The starting design is a 67-residue helical minibinder that finds no well-defined position on its target, the acetyltransferase YpeA. All structures and outcomes here come from computation, not experiment.

Target sequence: MKTMPTIRQYADATDRIQVVELWRNVFGYETAHNEPNLAISKKIAINDGLFFVAVENEAIAGTIMAGYDGHRGWLYSVAVDPGKRLHGLGSALVHHAEKALAELGCMKVNLQLLDTNEATAAFYKSIGYAVEPRVSMGKLL

Starting binder: DDDDDDEELEKLLEEMYKILRKYKKDIKNDPGARRKFYKEMAKLFSKASNERMYDKLLDVLIKELKQ

Predicted structure:
């Protein structure tokens, strides 16, 4: 009998090791084992309450990070364990983050995808996101 | 140069292997053992006095869990 995953805030006292394992499996990092640790440390230092995990039987099955800059919400580090392709886990994580952002007063949520990632784009379209005619610009500091 | 950090790391690794021996057979199939294992590991990792030591512990643990 499977239990439905519980989505809750990330807890550094117990979750870091499993999140790093999950991100390795989903994102395929090979060389910089400490970069996931740095990303987690930077997120918890922001202390905005916008880092969530999905837990099933004491195993982390998914993550989502969100950010709110006072103007827009942002989603990133969205991961679902491919061995736990539960019905709608990705959607549940996104909806949880959207609710948390809305409670902070956020009225619009953005994300970025590689322009070739059609499957992920289709997923977000299925839950109400739309591709916008914008140019993405970045600079390393 | 080699100093208290190397001795501290050896002690932490000994603790890590004790935790691994205690739970390794049960981690995959017993949620209760899994919860206790990660709680004990998190306590161990909190003892790392710097980021380099934390990262070394994490590298070892991830390799052991893949076996």

Binder Glu7 lies in helix 1, with no partner that can be assigned. Hypothetically, would Glu7 to Lys make binding worse or better?

Neither, by prediction, and the starting design remains the parent, the best design so far on which each mutant is built. Lys7 makes no lasting target contact, which probably explains why reversing the charge matters so little.

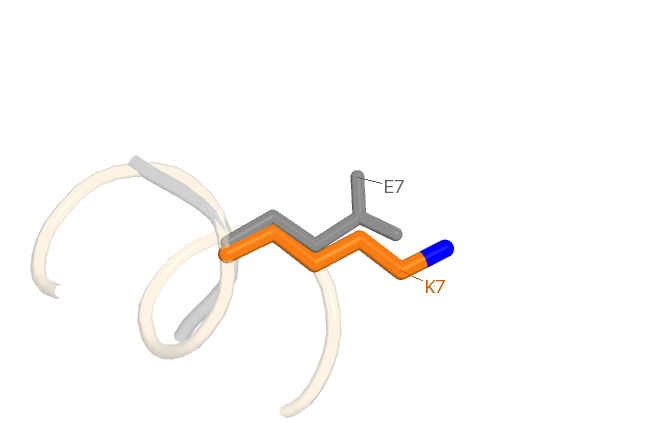
Glu7 to Lys, with the old side chain gray and the new one orange; target residues, blue in close-ups, are too distant to appear. Only one of the repeated predictions is pictured each time, with dashes for its possible hydrogen bonds; the discussion ignores those that don't recur across predictions.

Binder Glu51 and Tyr54, in helix 3, also lack defined partners. Good or bad for binding: Glu51 to Asn with Tyr54 to Trp?

Very good, in the prediction, and this mutant becomes the parent. Trp54 packs against target Arg16, Ile17, Val20 and Asn37, while Asn51 grazes target Glu35 and Asn37. The larger ring plausibly anchors the helix, and losing a negative charge near Glu35 may help, though the two contributions cannot be separated.

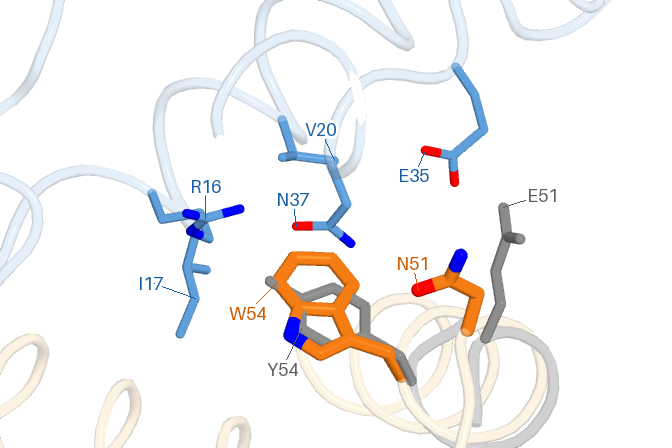
Tyr54 to Trp and Glu51 to Asn, with the old binder overlaid, beside target Arg16, Ile17, Val20, Glu35 and Asn37.

Binder Met41, in helix 2, lightly touches target Ile17. With Met41 to Thr, is predicted binding increased, decreased or unchanged?

Decreased. Thr41 still brushes Ile17 and binder Leu61 now packs against it, but binder Trp54, Leu58 and Ile62 lose their packing with target Ile17, Arg24 and Glu21, respectively. A short, branched threonine may alter how the two helices sit together.

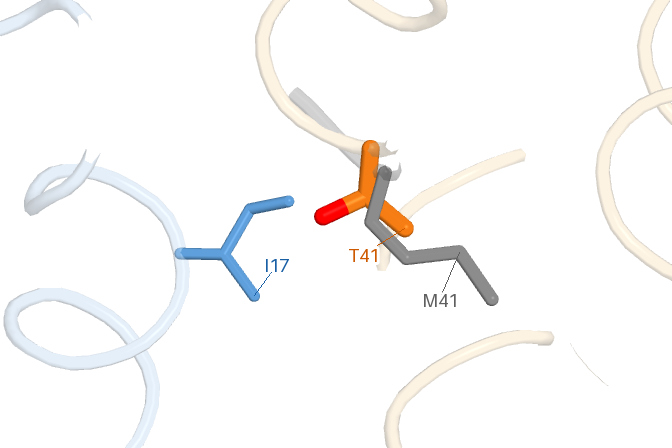
Met41 to Thr beside target Ile17.

Binder Arg35, in helix 2, lies against target Glu58 and forms a salt bridge with it. Would Arg35 to Gln be expected to make binding worse or better?

Worse. Gln35 keeps the packing, but a neutral amide cannot form the salt bridge, which is the likely cost.

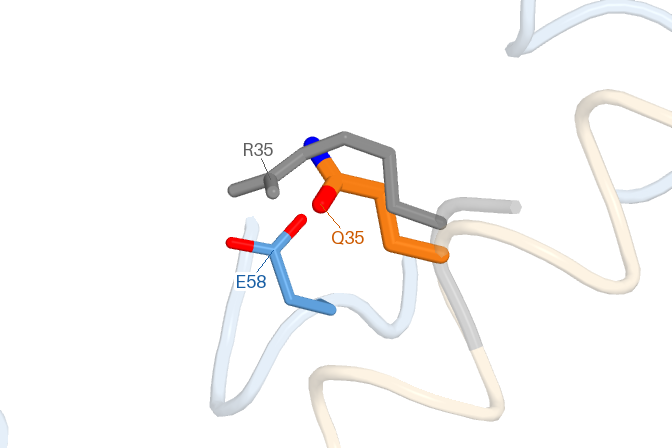
Arg35 to Gln beside target Glu58.

Binder Lys39 in helix 2 rests on target Thr14, and binder Leu58 in helix 3 on target Val20 and Arg24. Good or bad for binding: Lys39 to Arg with Leu58 to Arg?

Very bad, by prediction, and the binder no longer has a reliable placement. The first mutation conserves charge, so suspicion falls on the second, which would put a positive charge beside Val20 and Arg24. Neither is tested alone.

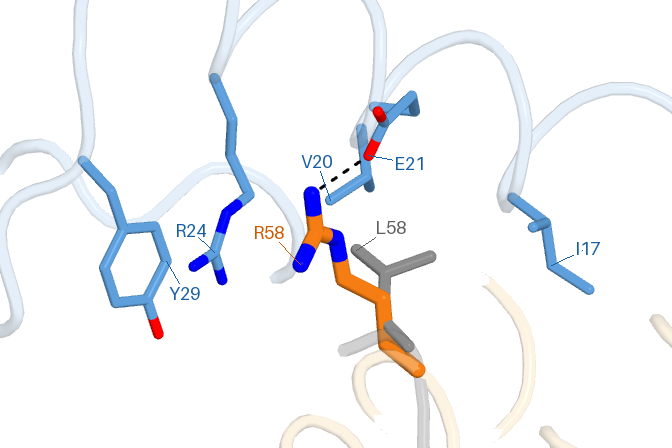
Leu58 to Arg among target Ile17, Val20, Glu21, Arg24 and Tyr29.

In binder helix 3, Asn51 grazes target Glu35 and Asn37, while Leu58 covers target Val20 and Arg24. Does Asn51 to Ser with Leu58 to Ala leave predicted binding increased, decreased or unchanged?

Greatly decreased, with no settled pose. Alanine is probably too small to replace leucine's nonpolar contact, although the serine may share the blame.

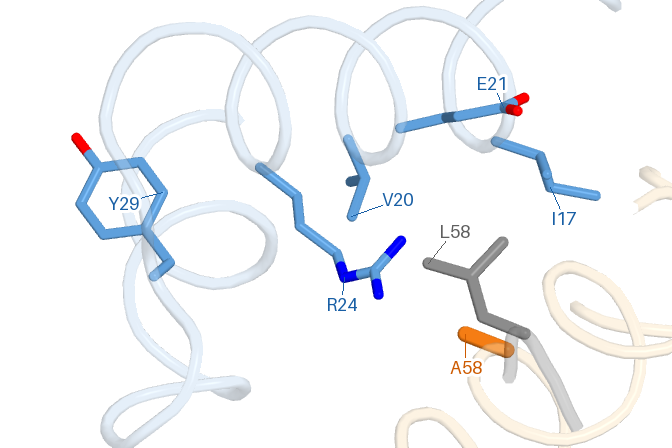
Leu58 to Ala among target Ile17, Val20, Glu21, Arg24 and Tyr29.

Binder Trp54 lies across target Arg16, Ile17, Val20 and Asn37. Hypothetically, would Trp54 to Ile make binding worse or better?

Far worse, as modelled, and the binder loses its defined position. Being hydrophobic is apparently not enough here: a compact, branched side chain lacks the broad, flat face of the indole ring.

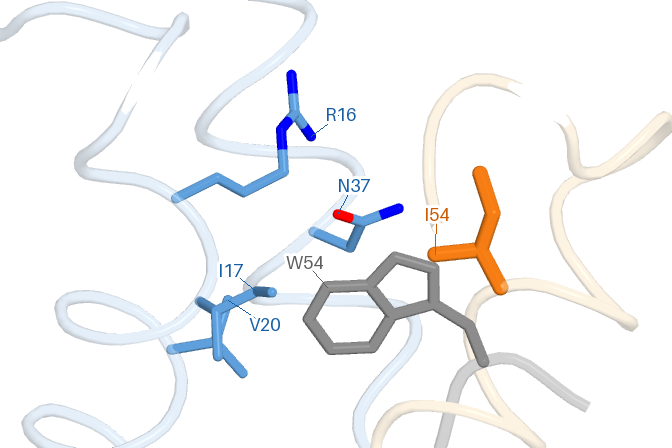
Trp54 to Ile with target Arg16, Ile17, Val20 and Asn37.

Binder Lys39 rests on target Thr14, and binder Leu61, in helix 3, just reaches target Ile17. Good or bad for binding: Lys39 to Glu with Leu61 to Asp?

Very bad, the prediction says, with no dependable pose. Aspartate would bring a charge next to nonpolar Ile17, and glutamate may be repelled by target Asp12 and Asp15. Either or both could be responsible.

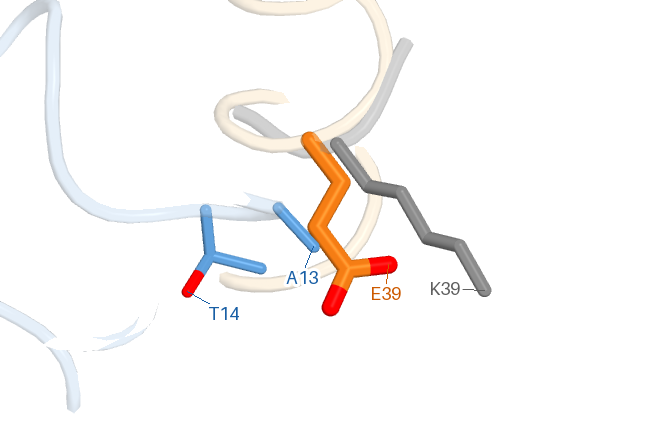
Lys39 to Glu, overlaid on the parent's pose, near target Ala13 and Thr14.

Binder Ala42, in helix 2, makes glancing contact with target Ala13 and Ile17. How would you classify predicted binding after Ala42 to Asn: increased, decreased or unchanged?

Greatly increased, and this mutant becomes the parent. Asn42 packs against target Ala13, Thr14 and Ile17 and hydrogen-bonds to the backbone of Thr14, Arg16 and Ile17. Binder Leu61 also settles onto Ile17. Backbone groups near the start of a helix often lack partners, and asparagine's amide, both donor and acceptor, seems to have the reach to satisfy them.

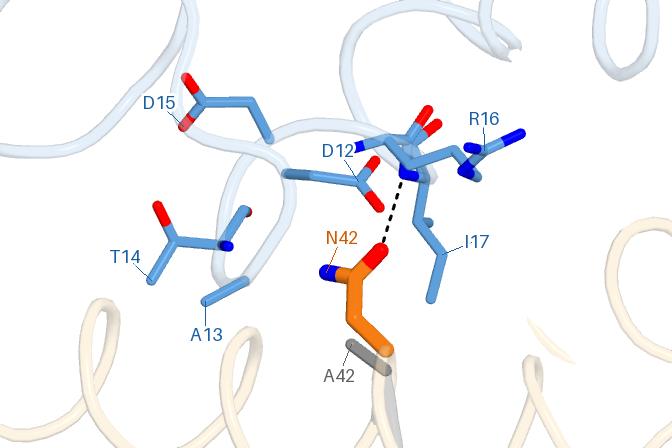
Ala42 to Asn beside the target stretch from Asp12 to Ile17.

In this parent, binder Arg35 packs against target Glu58, and binder Met41 against target Ile17. Would Arg35 to Thr with Met41 to Phe make modelled binding worse or better?

Far worse. Thr35 hydrogen-bonds to Glu58, but Phe41 only skims Ile17. Binder Arg34 trades its bond to the backbone of target Asn57 for one to target Gln18, binder Asn42 loses its bond to target Arg16, and binder Leu61 loses its packing on Ile17. Replacing two long, flexible side chains seems to disturb more than the new bonds repay.

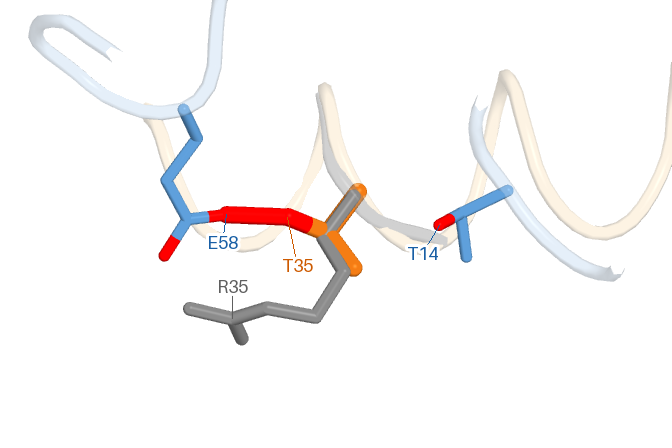
Arg35 to Thr with target Thr14 and Glu58.

Binder Lys43, in helix 2, has no consistent contact with the target. Good or bad for binding: Lys43 to Ala?

Neither, by prediction, so the parent keeps its lysine. Ala43 finds no partner either, suggesting that this position faces away from the interface.

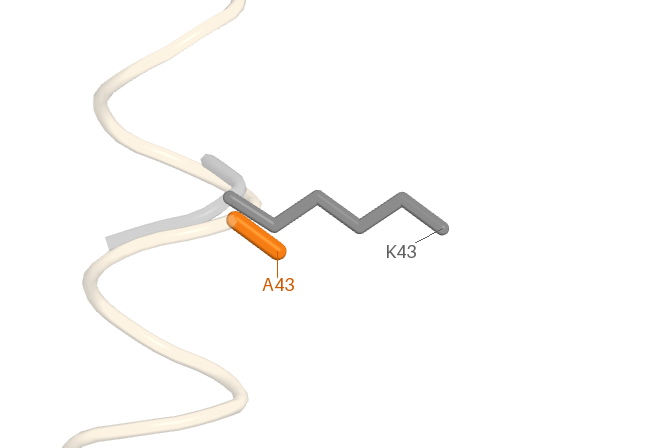
Lys43 to Ala, with no target residue near enough to draw.

Binder Trp54 still covers target Arg16, Ile17, Val20 and Asn37. With Trp54 to Ser, is expected binding increased, decreased or unchanged?

Greatly decreased. Ser54 retains only a faint contact with Asn37. As with isoleucine, the missing ring surface is the likely cause, and having Asn42 in the binder does not make up for it.

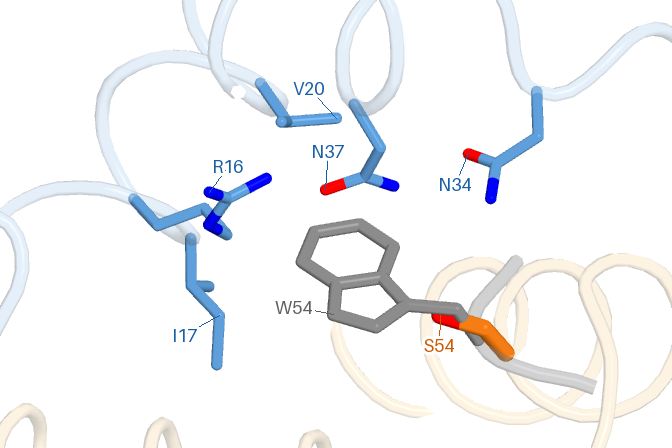
Trp54 to Ser with target Arg16, Ile17, Val20, Asn34 and Asn37.

In binder helix 2, Tyr38 leans on target Ile17 and Gln18, while Asn42 fits against target Ala13, Thr14 and Ile17 and bonds to the nearby backbone. Hypothetically, would Tyr38 to Phe with Asn42 to Tyr make binding worse or better?

Far worse in the prediction, which yields no clear placement. A bulky tyrosine probably cannot reproduce asparagine's backbone bonds, though losing the hydroxyl at position 38 may also matter.

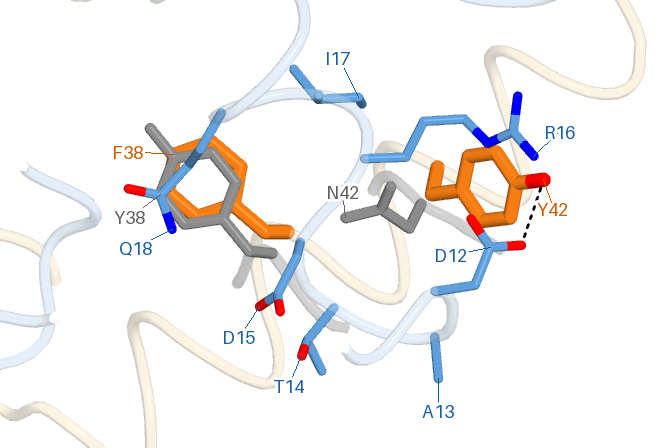
Asn42 to Tyr and Tyr38 to Phe along the target stretch from Asp12 to Gln18.

In binder helix 3, Arg52 has no stable target contact, while Asp55 forms a salt bridge with target Arg24 and touches target Ala32. Good or bad for binding: Arg52 to Lys with Asp55 to Asn?

Good, as computed, and both mutations join the parent. Lys52 remains unengaged, Asn55 hydrogen-bonds to target Arg24 and Glu35, and binder Asn51 gains packing with target Leu38. A neutral amide may suit a spot between opposite charges better than aspartate does, although its effect is not isolated.

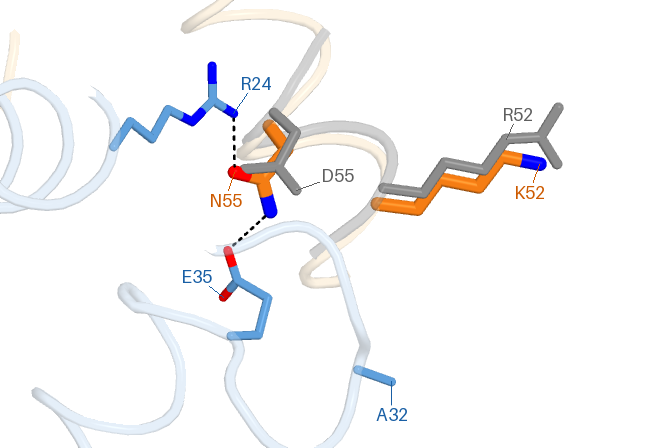
Asp55 to Asn and Arg52 to Lys with target Arg24, Ala32 and Glu35.

Binder Tyr38 sits against target Ile17 and Gln18. Does Tyr38 to Arg leave predicted binding increased, decreased or unchanged?

Greatly decreased. Arg38 keeps the Gln18 contact and bonds to the backbone of target Glu58, but leaves Ile17. Binder Pro31 loses its packing with target Asn57 and Glu58, and binder Arg34 its bond to the Asn57 backbone. Arginine seems both to cover Ile17 poorly and to unsettle the neighbouring contacts.

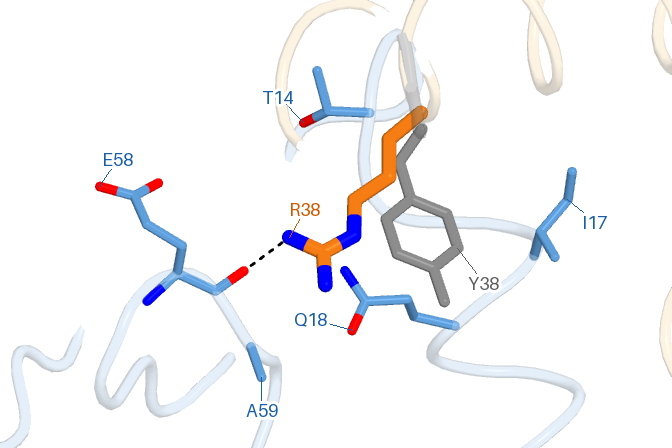
Tyr38 to Arg with target Thr14, Ile17, Gln18, Glu58 and Ala59.

Binder Ile62, in helix 3, packs against target Glu21. Would Ile62 to Thr be expected to make binding worse or better?

Neither, so the parent keeps isoleucine. Thr62 hydrogen-bonds to Glu21, and binder Leu58 gains packing there, apparently an even exchange for the original contact.

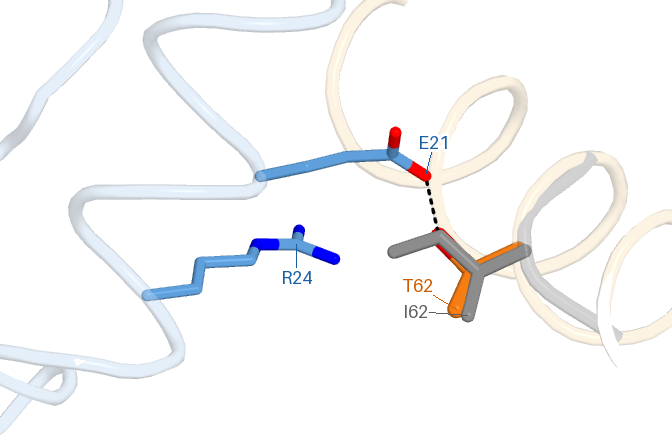
Ile62 to Thr with target Glu21 and Arg24.

The best design overall carries Ala42 to Asn, Glu51 to Asn, Arg52 to Lys, Tyr54 to Trp and Asp55 to Asn. It is predicted to bind far better than the start, through a confidently modelled interface on helices 2 and 3.

Final binder: DDDDDDEELEKLLEEMYKILRKYKKDIKNDPGARRKFYKEMNKLFSKASNNKMWNKLLDVLIKELKQ

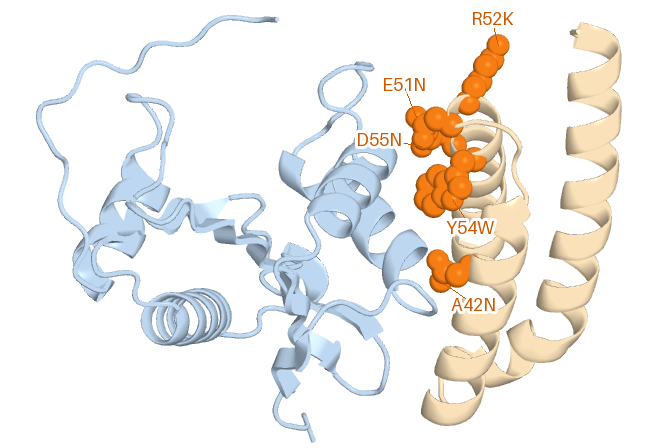
The final complex, with the target pale blue, the binder pale orange and the mutated side chains as orange spheres.

The predictions favor a binder that covers target Ile17 and Val20 with nonpolar side chains: a broad tryptophan at 54, supported by Tyr38, Met41, Phe45, Leu58 and Leu61. Around this patch they favor small amides, with binder Asn42 bonding to the target backbone, Asn55 bridging target Arg24 and Glu35, and Asn51 bonding to target Glu35 and Asn37. At the edges, a long, positive binder Arg35 suits target Glu58, binder Pro31 and Arg34 meet the same loop, and binder Asp59 pairs with target Arg24.

Binder positions 7, 43 and 62 tolerate the substitutions tried. The predictions disfavor shrinking Trp54, or placing arginine at 38, threonine at 41 or glutamine at 35. Less certainly, since the evidence comes from paired mutations, they also disfavor charge at 58 or 61, alanine at 58, and bulky rings at 41 or 42.